The target is 30S ribosomal protein S8 from a Candidatus Aenigmatarchaeota archaeon: MSRDTLGEGLTKIRNAENAGHKKCVVKGSKLLKAVLEVMQRYGYVGDLKVIESVPKLIEVELLGKINYCKAIKPRFSVGKNEFVKYEKRFLPGSDIGILIVSTSKGIMSHHEAKKLGIGGKLLAYVY

The starting binder is a nanobody, numbered sequentially along its chain: QVQLVESGGGSVQPGESLRLSCQASGRLSDFIQVAWYRQAPGKQRELVARITMQGITNYGDSAWGRFTISRDNTRNTVYLQMTSLNVEDTAVYYCNGLRLVVSSDEPYEHYWGRGTQVTVSS

Predicted complex (target, then binder):
């Protein structure tokens, strides 16, 4: 069975948020941590603690600010001028939520990518 | 150079209110988030409140539902409205911001203000 750490991690976080938990522990990966760091700087999650275990874990502080989050499959390639199409597809409004994008300059929100004038591959969304 | 400047601190009596301001010298809309932290003597700096570019607010335990953070992009200012102040709120309050910068190598810059003193005493 193929493991999708990003998808499984975000699903676990969404379920824990809906259950009103204050913390959630997910399997760690470099990709998931980078996505969580974007979510953190936009206020969707709080502190992130990496637990150096086998397997590596990430403890995520939950703030009650996530209405929905999900990994995007497939990881659509998006040009620098194409973000509006995917904002309309995945987000409830033009200024609500973020798309999380893998770019040549790192993993960031679509707001950051637009400001930098770059595109990338869509990884996830949160609102 | 972009700076964050706090104002509105001072001395008040318990039960009174203060409004702190954090003014950005650049465009506030370039900040992904702005937060208020505070540090009392002998204690670690702690989060009081945070507001993000999307308007999401987070409050530290010390706020106790008494504080409200807001942002006004037209005035390039983030406010912390503090009500029902008590002696335990005495601290230096710091504005912190994470700014998105269009540069070739590092798109993020962290900024700290110098702080503003809030003193609550009878």

The site on the target includes helical residues Q40 to Y42, H111, E112, K115 and L116, and loop residues such as G43, Y44, K65 and K105. All structures and outcomes here are computed, and none has been tested by experiment. Each mutant is compared with the parent sequence, the best design so far.

## Position 56

In the binder's CDR2, I56 rests against target G43, Y44 and K65. What does the substitution I56F do? Predicted affinity falls. F56 lies against Y42 instead, while binder I32, T52 and M53 lose contacts with that tyrosine. The larger ring probably displaces its neighbours.

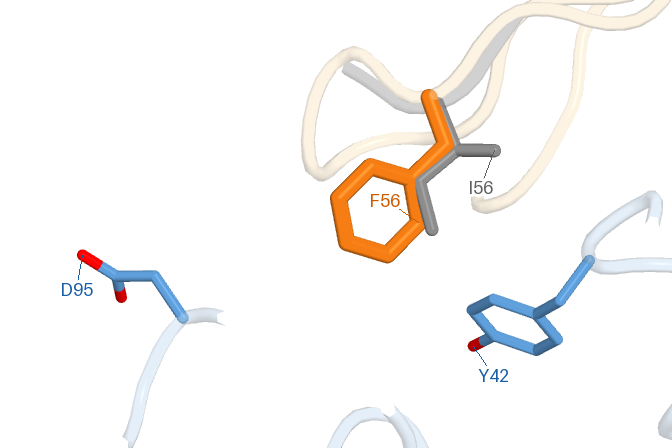
I56F near target Y42 and D95, with the old side chain gray, the new one orange and target residues blue. Dashes in these pictures mark polar contacts in a single prediction; the text goes by what most predictions agree on, which may be fewer bonds.

## Positions 52, 56 and 102

Binder T52 touches target Y42 and hydrogen-bonds to its backbone, I56 covers G43, Y44 and K65, and V102 meets K115. How do T52W, I56L and V102E fare together? The predicted loss is large, and no reliable pose emerges. Tryptophan may crowd Y42, though any of the substitutions could be responsible.

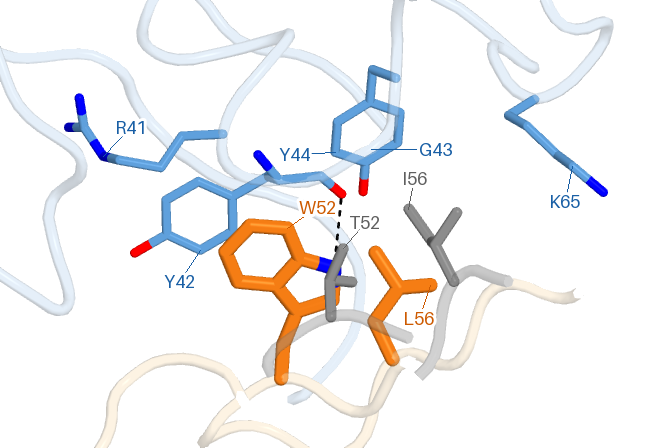
T52W and I56L beside target R41 to Y44 and K65.

## Positions 27, 57 and 108

Binder R27 sits near the like charge of target K115, the T57 backbone bonds to K65, and Y108 both stacks against and hydrogen-bonds to R41 and E112. What follows from R27W, T57I and Y108E? They are predicted to destabilize the complex severely, leaving its arrangement uncertain. Trading a ring for an acid beside E112 is one plausible cause.

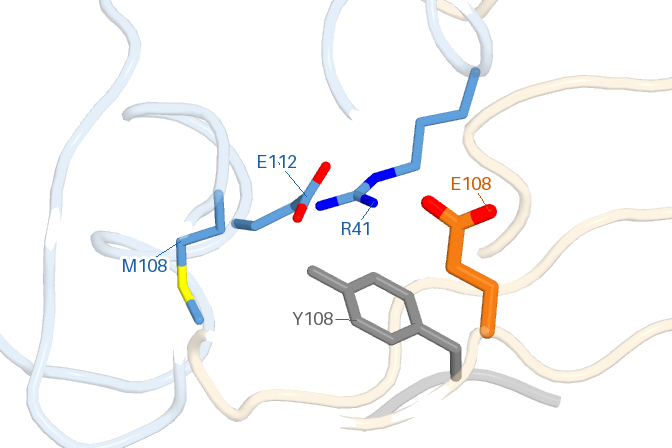
Y108E overlaid on the parent pose, with target R41, M108 and E112.

## Positions 27, 98 and 104

Besides R27 near target K115, the binder has L98 against R41 and S104 grazing K105. Where do R27Y, L98I and S104D take it? This mutant is inferior by the score. Neither Y27 nor I98 holds a steady contact, and D104 still only grazes K105. Lost packing on R41 may outweigh any relief of charge repulsion.

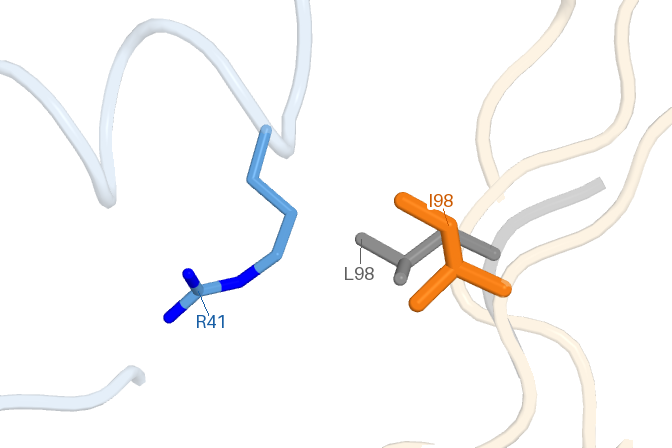
L98I beside target R41.

## Position 107

In CDR3, P107 leans on target L116. What happens with P107L? It is predicted to boost binding and becomes the parent sequence. L107 lies against K105, although binder T52 loses its bond to the Y42 backbone. Leucine may free the loop and suit the hydrocarbon stem of that lysine.

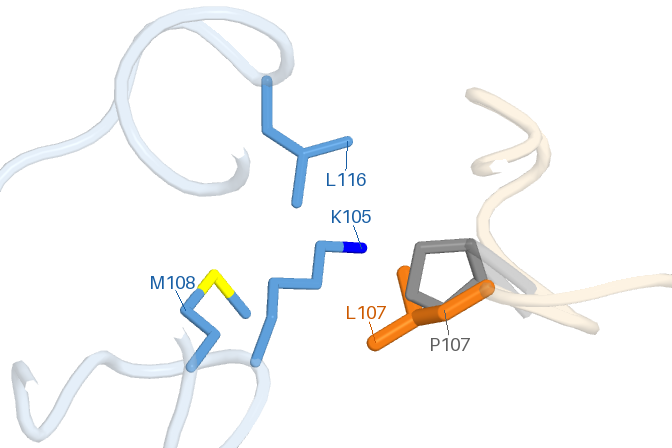
P107L among target K105, M108 and L116.

## Positions 33, 54 and 110

Binder Q33 brushes target R41, Q54 now hydrogen-bonds to Y44, H111 and the G97 backbone, and H110 has no steady partner. What comes of Q33Y, Q54N and H110K? Predicted affinity rises, and all three are carried forward. Y33 packs against R41, N54 keeps only the bond to Y44, and K110 stays unengaged. Aromatic rings pair well with arginine, which could explain the gain, but Y33 is never tested alone.

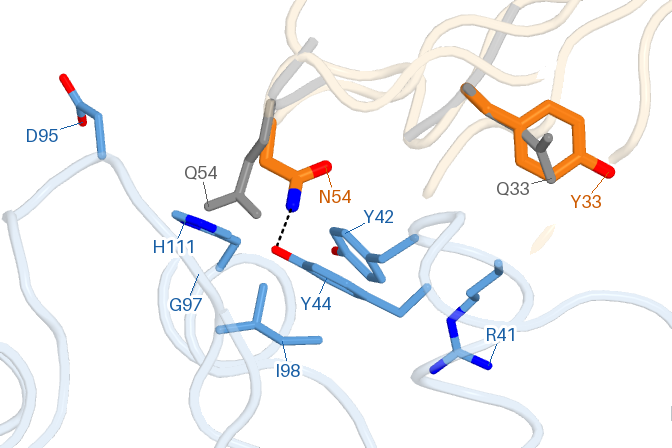
Q54N and Q33Y with target R41, Y42, Y44, G97 and H111.

## Position 108

Binder Y108 still spans target R41 and E112. How does proline serve here, in Y108P? It is predicted to diminish binding drastically, and the binder has no dependable placement. Proline lacks the ring's reach and constrains the backbone, and either could disrupt CDR3.

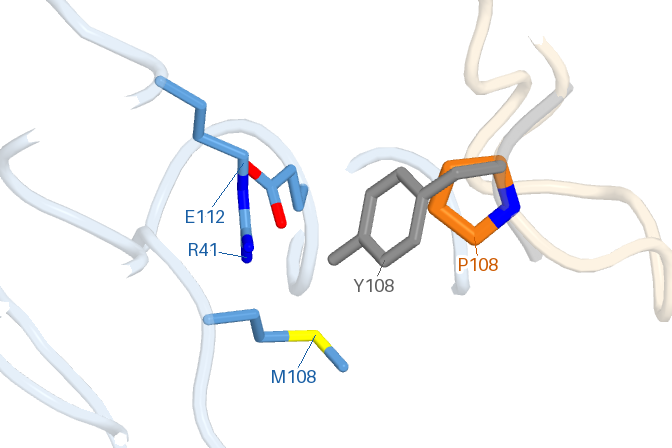
Y108P overlaid on the parent pose, with target R41, M108 and E112.

## Position 52

Binder T52 now simply nestles against target Y42. Does T52A make a difference? The score is essentially unchanged, so the parent sequence stays. Alanine still touches Y42, suggesting that the hydroxyl is dispensable. Elsewhere, the binder's S29 backbone gains a bond to K115, while I56 leaves K65 and L98 leaves R41.

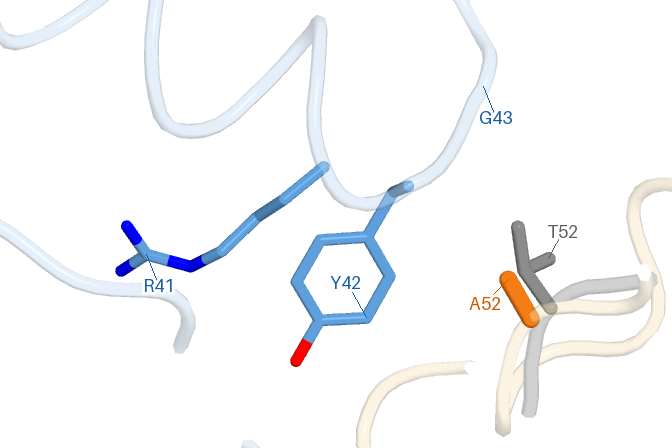
T52A beside target R41, Y42 and G43.

## Positions 52, 56 and 101

Binder T52 meets target Y42, I56 covers G43, Y44 and K65, and V101 makes no lasting contact. What about T52A with I56V and V101L? The result is a predicted gain and a new parent sequence. A52 stays on Y42, V56 keeps G43 and Y44, and L101 skims L116. Binder R50 now hydrogen-bonds to the Q40 and R41 backbone, and S29 to K115. Smaller side chains may let CDR2 settle closer. Since T52A alone is neutral, the gain probably needs at least one other substitution.

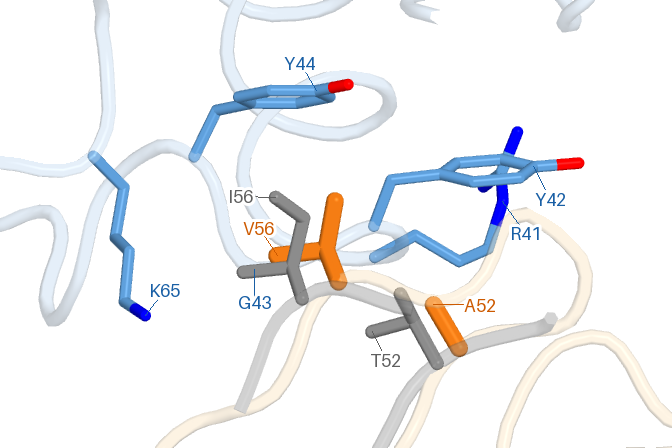
I56V and T52A beside target R41 to Y44 and K65.

## Position 100

Binder L100 lies across target E112, K115 and L116. What is the effect of L100Y? Predicted affinity drops. Tyrosine keeps E112 and K115 but loses L116, so leucine's branched shape probably fits this helix better.

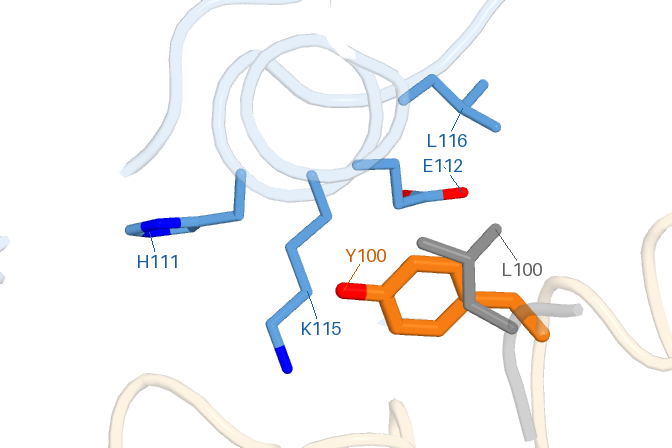
L100Y with target H111, E112, K115 and L116.

## Positions 33, 57 and 107

Binder Y33 rests on target R41, the T57 backbone bonds to K65, and L107 touches K105. How do Y33D, T57P and L107E compare? They are far inferior by the score, with no trustworthy pose. Although the acids replace neighbours of positive residues, they sacrifice packing surface, and proline may distort the backbone at 57.

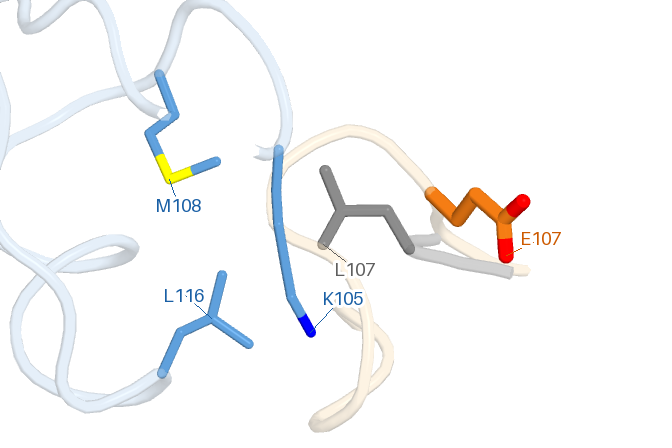
L107E overlaid on the parent pose, with target K105, M108 and L116.

## Positions 29, 54 and 100

The binder's S29 backbone bonds to target K115, N54 touches Y42 and bonds to Y44, and L100 covers E112, K115 and L116. What do S29M, N54T and L100P bring? A steep predicted loss follows, and the model cannot place the binder with confidence. Proline may remove packing and bend CDR3, but its share is unknown.

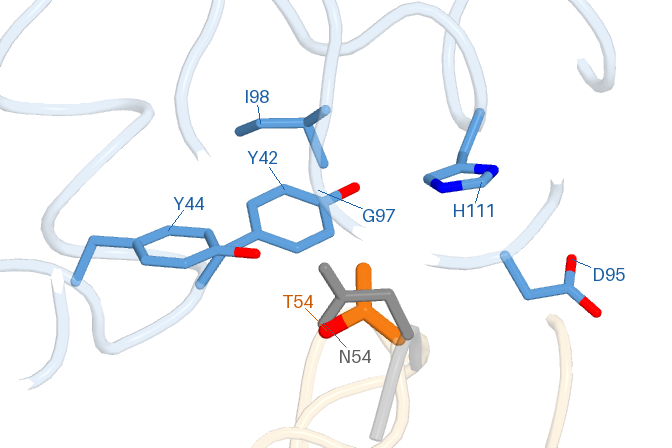
N54T overlaid on the parent pose, with target Y42, Y44, G97 and H111.

## Position 30

In CDR1, D30 forms a salt bridge with target K115. What does D30W change? Predicted affinity holds about level, and D30 is retained. Tryptophan packs against K115, perhaps making up for the lost charge pair, while binder M53 slips off Y42.

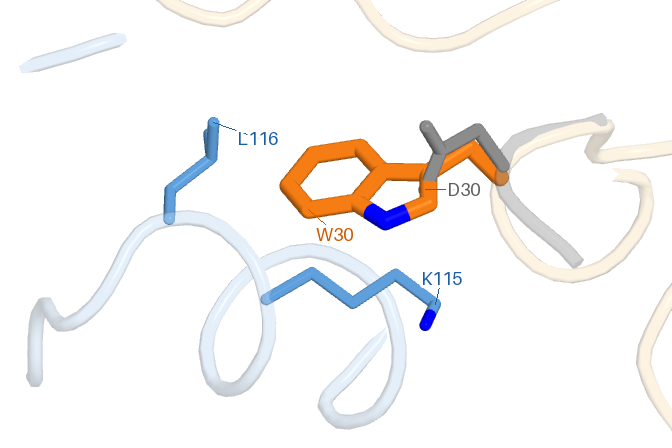
D30W beside target K115 and L116.

## Positions 29, 58 and 100

Binder S29 bonds to target K115, N58 hydrogen-bonds to the G43 backbone, and L100 sits on E112, K115 and L116. What results from S29D, N58S and L100N? They are predicted to destabilize the complex greatly, and no convincing pose remains. Polar asparagine may be a poor replacement for leucine's packing, and serine may fall short of G43.

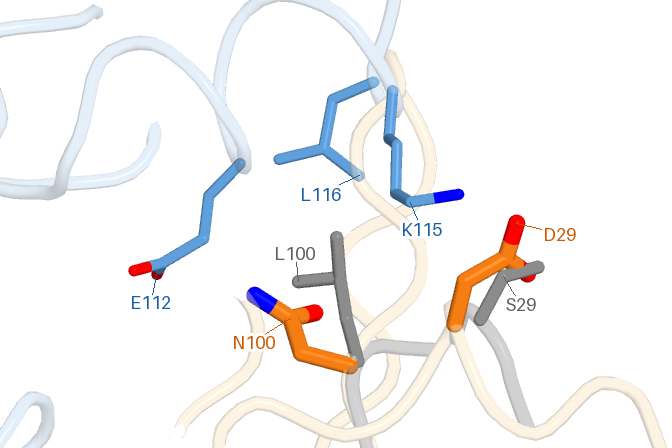
L100N and S29D overlaid on the parent pose, with target E112, K115 and L116.

## Positions 29, 57 and 108

Binder S29 and T57 bond through their backbones to target K115 and K65 respectively, while Y108 spans R41 and E112. How do S29Y, T57L and Y108E perform? Predicted affinity falls sharply. Y29 packs on K115, L57 keeps its backbone bond, and L100 loses L116. E108 forms a salt bridge with R41 but sits close to negative E112. That repulsion and the missing ring are likely contributors.

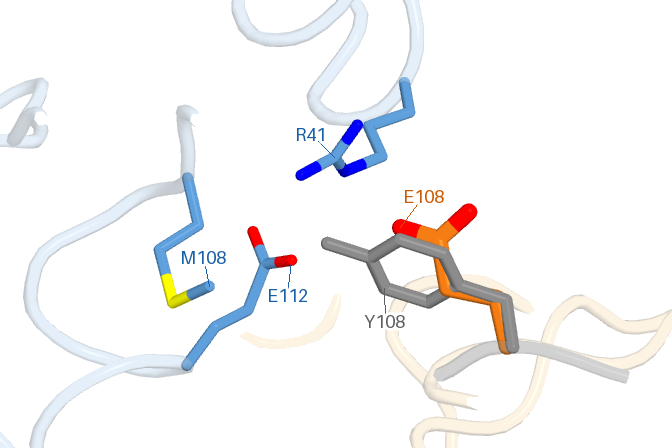
Y108E with target R41, M108 and E112.

## The hydroxyl at 108

Binder Y108 offers target R41 and E112 both a ring and hydrogen bonding. What happens with Y108F? The mutant scores about the same, and tyrosine stays. F108 keeps the packing without the hydrogen bonds, and binder R50 adds contact with R41. Taken with the proline and glutamate mutants, this suggests that the ring matters most.

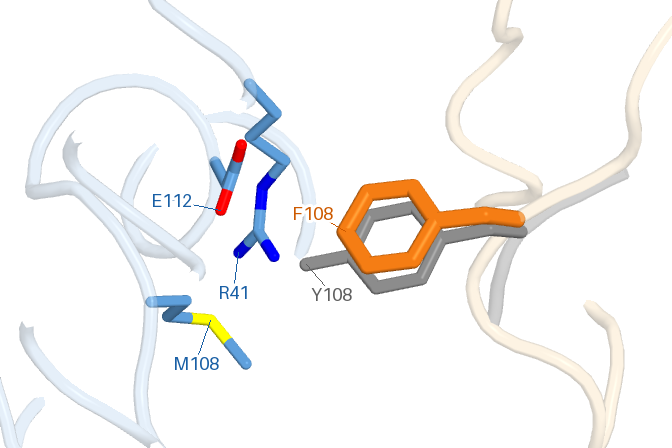
Y108F with target R41, M108 and E112.

## What the target wants

The best design carries Q33Y, T52A, Q54N, I56V, V101L, P107L and H110K, has a confidently modelled interface, and is far superior to the start by the score: QVQLVESGGGSVQPGESLRLSCQASGRLSDFIYVAWYRQAPGKQRELVARIAMNGVTNYGDSAWGRFTISRDNTRNTVYLQMTSLNVEDTAVYYCNGLRLLVSSDELYEKYWGRGTQVTVSS

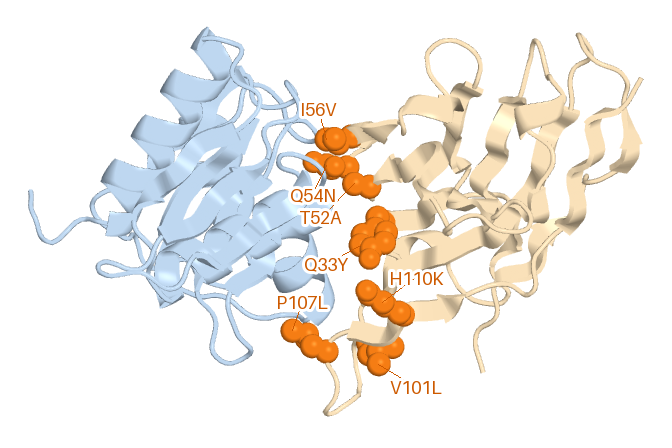
The final complex, with the target pale blue, the binder pale orange and the changed side chains as orange spheres.

The predictions favor packing around target R41, supplied by binder I32, Y33, L98 and an aromatic ring at 108, either tyrosine or phenylalanine. They prefer leucine to tyrosine at 100, against E112, K115 and L116, and leucine to proline at 107, near K105. Position 30 can meet K115 with aspartate or tryptophan.

Along target Y42 to Y44, the favored CDR2 is compact, with alanine or threonine at 52 and valine at 56, while R50, N54, N58 and the T57 backbone supply hydrogen bonds around this stretch.

The predictions argue against phenylalanine at 56 and proline at 108. Less certainly, because these appear only in combinations, they disfavor tryptophan at 52, proline or asparagine at 100, and acids replacing the packing residues at 33, 107 and 108.